# Mutating a minibinder against cell migration-inducing and hyaluronan-binding protein

Our target was the GG-type lectin domain of human cell migration-inducing and hyaluronan-binding protein.

Target sequence: GGYFFERSWGHRGVIVHVIDPKSGTVIHSDRFDTYRSKKESERLVQYLNAVPDGRILSVAVNDEGSRNLDDMARKAMTKLGSKHFLHLGFRHPWSFLTVKGNPSSSVEDHIEYHGHRGSAAARVFKLFQTEHGEYFNVSLSS

Starting minibinder: RIRYVPLPAPNGNEASFSVPEDADSSSSGSIPATLMFSEDGRAREIPGRFPSRAAAEREYRRELARRFR

Structure prediction before any mutation:
């Protein structure tokens, strides 16, 4: 079993899925239009802070997520283990998996376009294990 | 119906392969499998067909060893 989150809903911004590692089920999902409004960056930070430790976080940018992405949101993702969200730029693809409270578990892909629009997707995956020993996969593509 | 099998990979890279859960009951003489791994921070997939799950694991371990050395 597993999840393949590709082009999250076609909606612009930062897309988050919160997954229970014990059962492998998605608990909650939301989209934060950080292109449109800094209030969406504030809402993203509040959402991430509310996630209990141990939950899996699947986070990706669809289309654009940087225009109104504030420093607090960039730092919040850095605390979760991101090495590249701090430098997310205009229309950069970005995909990220982590476990809340365990930033060393993270995997991340970030494509920095320089002077030219690209078509490459940022892709990550990670295998997780349920409390019953079964493996499930989480894959992202932005 | 897909089973995922973890594989070792260096430097925090992710690696696993997938096979159908009923692969050992196949009558076709070969099973499909897919290696999934990270390389330079990027996800990669290598599909393949093998006579057994054990053969898939052996060949994919060899493939990873070649790529990470």
């Amino acid at each position: 079993g597993g999840y393949f989150f590709e082009r999250s809903w076609g909606h612009r911004g930062v897309i988050v899925h919160v997954i229970d590692p014990k059962s492998g089920t998605v608990i909650h999902s939301d989209r934060f239009d950080t292109y449109r409004s800094k209030k969406e960056s504030e809402r993203l930070v509040q959402y991430l802070n509310a996630v209990p430790d141990g939950r899996i976080l699947s986070v990706a940018v669809n289309d654009e997520g940087s225009r109104n992405l504030d420093d607090m949101a960039r730092k919040a993702m850095t605390k979760l283990g991101s090495k590249h969200f701090l430098h997310l730029g205009f229309r950069h693809p970005w995909s990220f998996l982590t476990v809340k409270g365990n930033p060393s578990s993270s995997v991340e892909d970030h494509i920095e376009y320089h002077g030219h629009r690209g078509s490459a997707a940022a892709r990550v995956f990670k295998l997780f294990q349920t409390e019953h020993g079964e493996y499930f996969n989480v894959s992202l593509s932005s | 119906r897909i089973r995922y099998v973890p594989l070792p990979a260096p430097n925090g890279n992710e690696a696993s392969f997938s096979v159908p859960e009923d692969a050992d009951s196949s009558s076709s003489g070969s099973i499909p499998a897919t290696l999934m791994f990270s390389e330079d921070g990027r996800a990669r997939e290598i599909p393949g067909r093998f006579p057994s799950r054990a053969a898939a694991e052996r060949e994919y371990r060899r493939e990873l060893a070649r790529r990470f050395r």

All structures and binding outcomes here were computed, and none was measured.

## P to M at position 6, F to M at position 37

The first candidate changed P to M at position 6 and F to M at position 37, and predicted binding was reduced. On the binder's first strand, P6 had rested against target L127 and Y135, while F37, on the third strand, had only grazed target F125. The mutant could not be placed reliably, and either mutation could have been responsible. The starting design remained our template, the best so far.

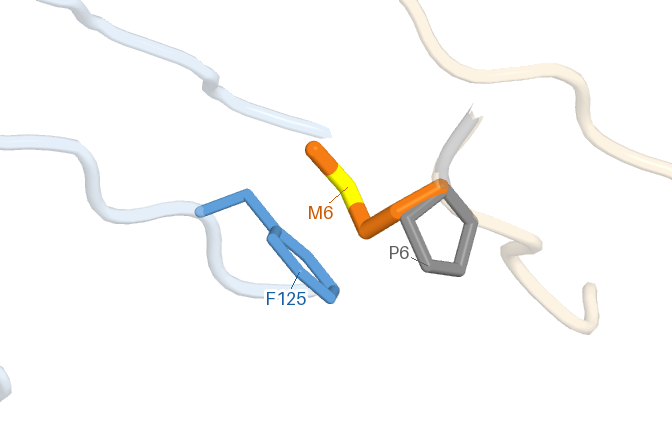
P to M at position 6 with target F125, the old binder overlaid on the new pose, showing the old side chain in gray, the new in orange and the target in blue. Only one of the repeated predictions is pictured each time, with dashes for its possible hydrogen bonds; the text counts only contacts that most of the models share.

## R to K at position 42, A to M at position 43

With R to K at position 42 and A to M at position 43, predicted binding was essentially unchanged. Both sat on the binder's fourth strand. Lysine kept the salt bridge to target D109, though it lost arginine's packing there and a hydrogen bond to the backbone of target A121. Methionine lay against target R123 and F125, as alanine had. Those surviving contacts may have sufficed, but neither mutation was kept.

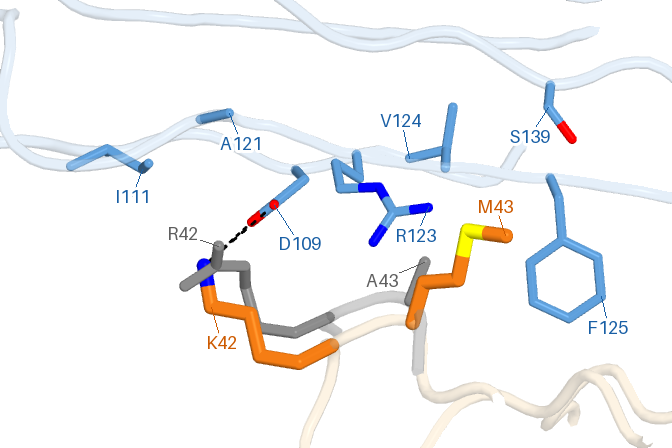
R to K at position 42 and A to M at position 43, with target residues including D109, A121, R123 and F125.

## Y to K at position 4, E to I at position 14

Next came Y to K at position 4 and E to I at position 14, which ranked worse. Binder Y4 had contacted target L127 and N137. From a loop, binder E14 had reached target V107 and F125 and formed a salt bridge with K126. No dependable pose emerged. Losing the ring, the charge pair or both was a plausible cause, and the template stood.

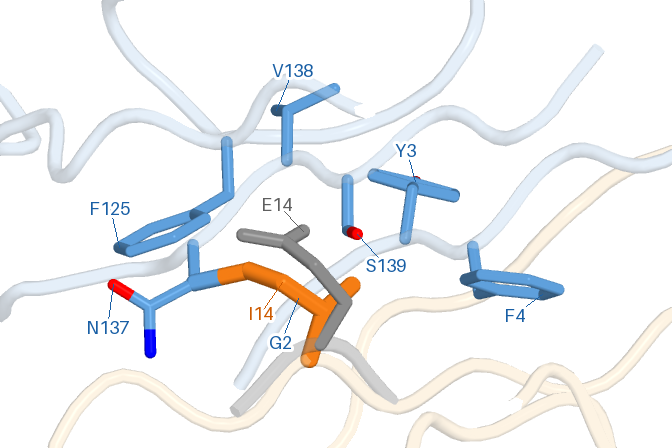
E to I at position 14, the old binder overlaid on the new pose, with target residues including Y3, F4, F125 and N137.

## Y to F at position 4, M to L at position 36

Changing Y to F at position 4 and M to L at position 36 was predicted to diminish binding. The first removed a hydroxyl from the ring beside target L127 and N137. The second put a branched side chain where flexible methionine had met target F125. The pose was uncertain, so we could not say which mattered, and both were dropped.

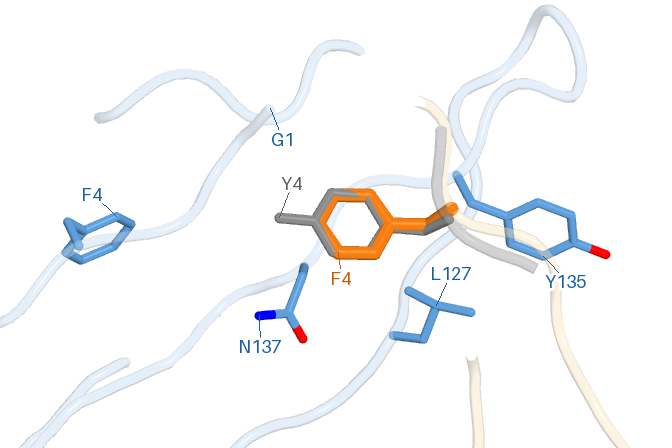
Y to F at position 4, with target G1, F4, L127, Y135 and N137.

## F to Y at position 37

On its own, F to Y at position 37 slightly improved predicted binding. Tyrosine only brushed target F125, as phenylalanine had, but binder S16 on the second strand now met target L127. That suggested a small, indirect adjustment of the fit. This candidate became the template.

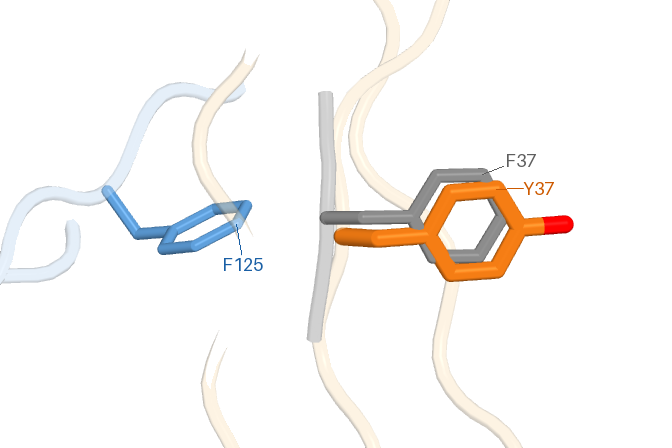
F to Y at position 37, with target F125.

## A to F at position 43

Predicted affinity was far lower after A to F at position 43. Alanine had sat against target R123 and F125, whereas the mutant found no convincing placement. Recall that methionine had been tolerated here in a pair of mutations. Perhaps a flexible chain could bend aside where a rigid ring could not. The template kept alanine.

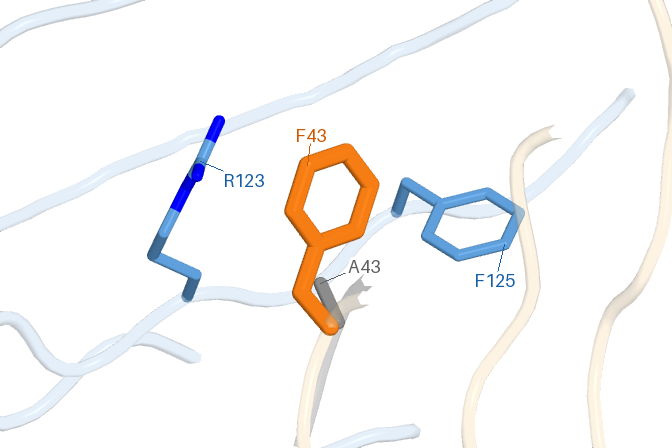
A to F at position 43, with target R123 and F125.

## P to V at position 6

The candidate with P to V at position 6 ranked far worse. Proline had fitted against target L127 and Y135, and with valine the complex could not be modelled confidently. Since methionine had also appeared in a poorer candidate, proline's ring shape or backbone restraint may have mattered beyond hydrophobicity alone. Proline stayed.

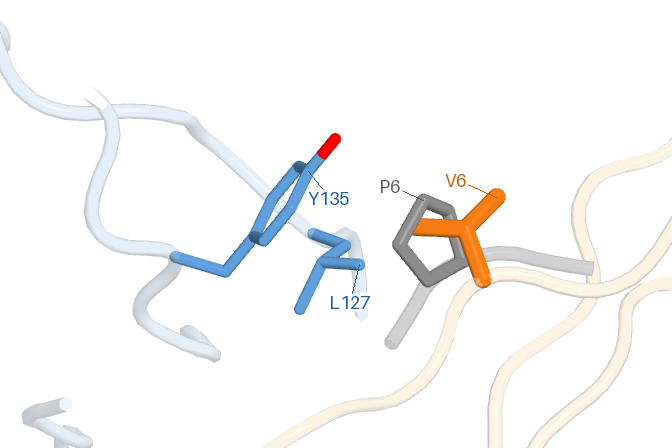
P to V at position 6, with target L127 and Y135.

## S to A at position 16, E to D at position 39

Together, S to A at position 16 and E to D at position 39 gave stronger predicted binding. Alanine kept serine's contact with target L127, and its methyl group plausibly suited that leucine better than a hydroxyl did. Binder position 39 had no lasting contact either way. Elsewhere, binder A43 gained a backbone-to-backbone hydrogen bond with target R123 and packing against V124. Neither mutation could take sole credit, and both entered the template.

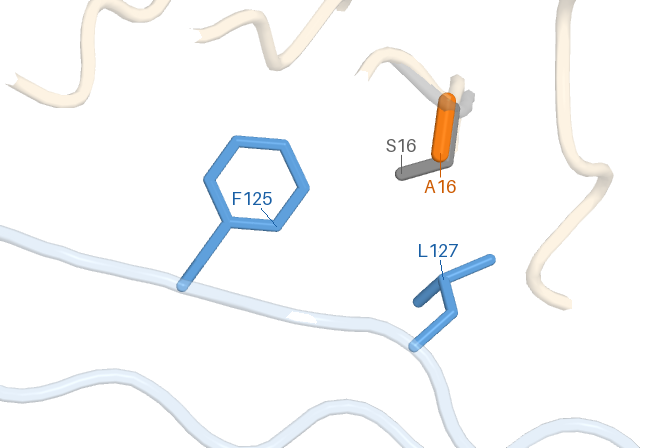
S to A at position 16, with target F125 and L127.

## P to D at position 8, S to D at position 30

Introducing P to D at position 8 and S to D at position 30 was predicted to boost binding greatly. Neither loop position touched the target consistently, before or after, so the contacts did not explain the gain. Altered loop conformation or overall charge were possibilities only. Both aspartates were carried forward.

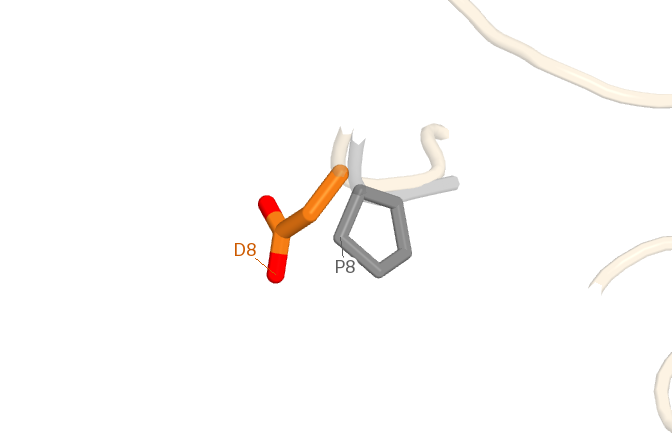
P to D at position 8, with no target residue close enough to draw.

## N to T at position 13

After N to T at position 13, predicted affinity was about the same. Neither polar side chain engaged the target steadily from this loop. Binder R42 picked up a contact with target I111, without evident benefit, and the template was left alone.

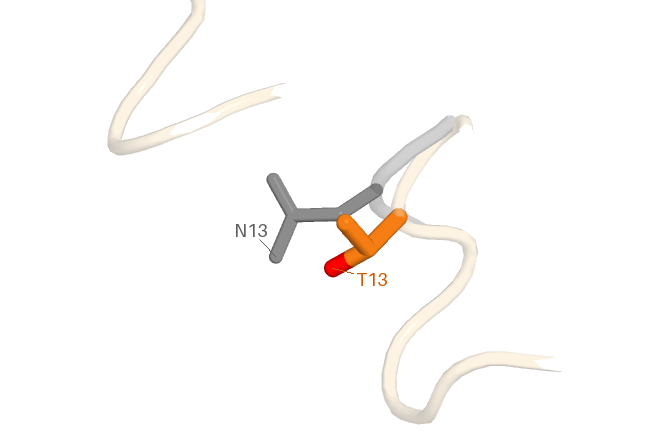
N to T at position 13, with no target residue within drawing range.

## A to S at position 16, D to S at position 30

Two reversions, A to S at position 16 and D to S at position 30, made predicted binding far weaker. Binder A16 had touched target L127, D30 had lacked a steady partner, and now the whole pose became unreliable. Notice that binder D8 and D39 were still present, so they were not enough. At least one of A16 and D30 apparently mattered, and the template retained both.

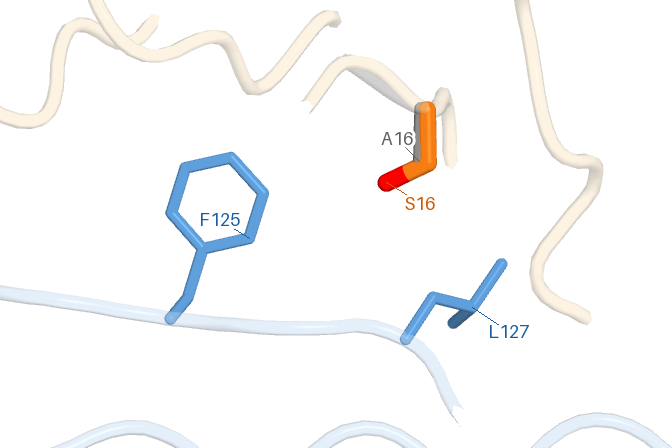
A to S at position 16, with target F125 and L127.

## Y to F at position 60

With Y to F at position 60, the candidate ranked about level with the template. Neither ring made stable target contact from the binder's helix. Binder A43 regained contact with target F125, while binder I2 lost its backbone hydrogen bond to target G1, shifts that may have offset each other. The mutation was set aside.

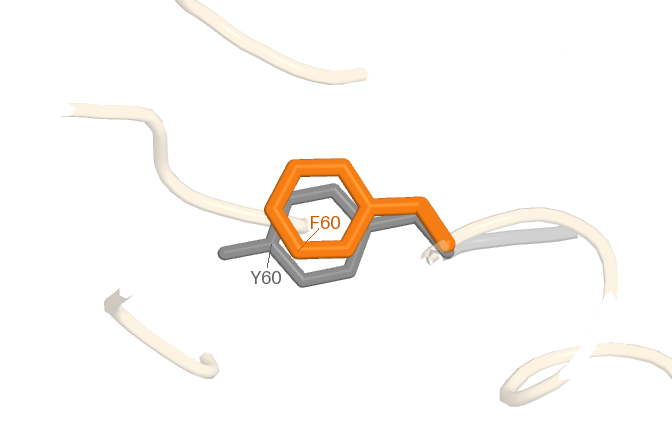
Y to F at position 60, with no target residue near enough to show.

## E to D at position 21

Predicted binding was effectively unchanged by E to D at position 21. This loop glutamate had lain near target E134, another negative charge, and the shorter aspartate no longer did. Binder A43 also touched target F125 again. Any repulsion had probably been minor, and the template kept glutamate.

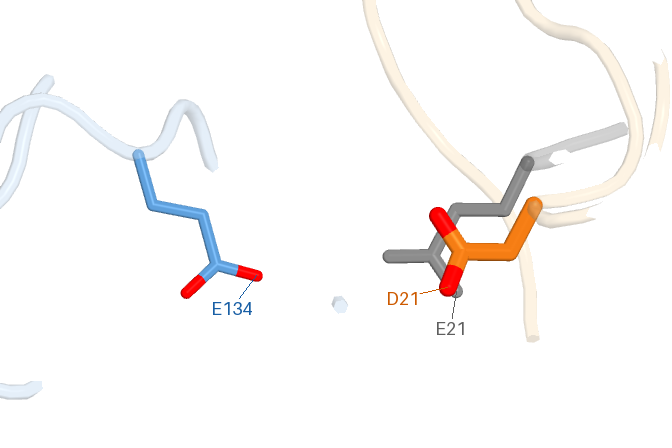
E to D at position 21, with target E134.

## A to E at position 43

Mutating A to E at position 43 sharply reduced predicted binding. You might have expected a salt bridge with target R123, but glutamate merely lay against R123 and F125, losing the backbone hydrogen bond to R123 and the contact with V124. Binder I2 also lost its bond to target G1, and binder E14 and R42 lost their packing against target K126 and D109, respectively. A charged group beside target F125 may have pushed the binder out of position. The mutation was discarded.

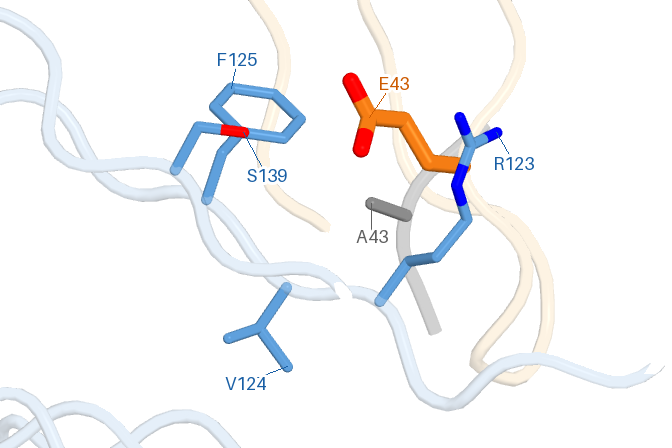
A to E at position 43, with target R123, V124, F125 and S139.

## The final design and what the predictions favored

The best design ranked far better than the start. It carried P to D at position 8, S to A at position 16, S to D at position 30, F to Y at position 37 and E to D at position 39.

Final sequence: RIRYVPLDAPNGNEAAFSVPEDADSSSSGDIPATLMYSDDGRAREIPGRFPSRAAAEREYRRELARRFR

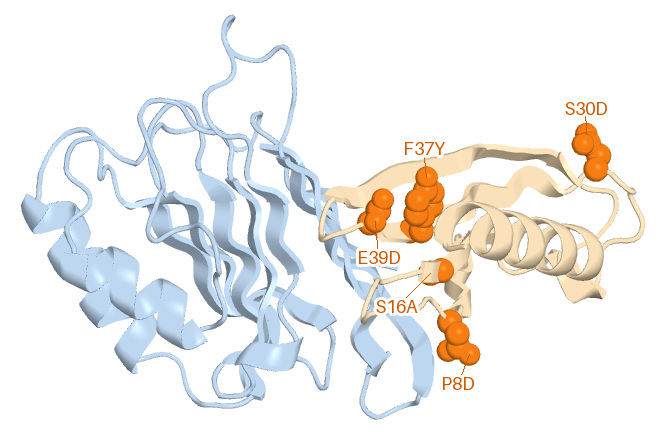
The whole final complex, with the target in pale blue, the binder in pale orange and side chains differing from the start as orange spheres.

So what did this target want? The predictions favored close packing around its strand residues F125, L127 and Y135, supplied by the binder's aromatic Y4, rigid P6, small A16 and flexible M36. Around these, binder E14, R42 and E45 paired with the opposite charges of target K126, D109 and R123, respectively, and lysine appeared acceptable at position 42. Backbone hydrogen bonds joined binder I2 to target G1 and binder A43 to target R123.

The predictions also favored binder Y37, slightly, and the loop pair D8 and D30, for reasons the contacts left open. They argued against valine in place of binder P6, and against phenylalanine or glutamate at position 43, where small alanine served well. Replacing binder Y4, E14 or M36 looked risky too, although that evidence came only from paired mutations.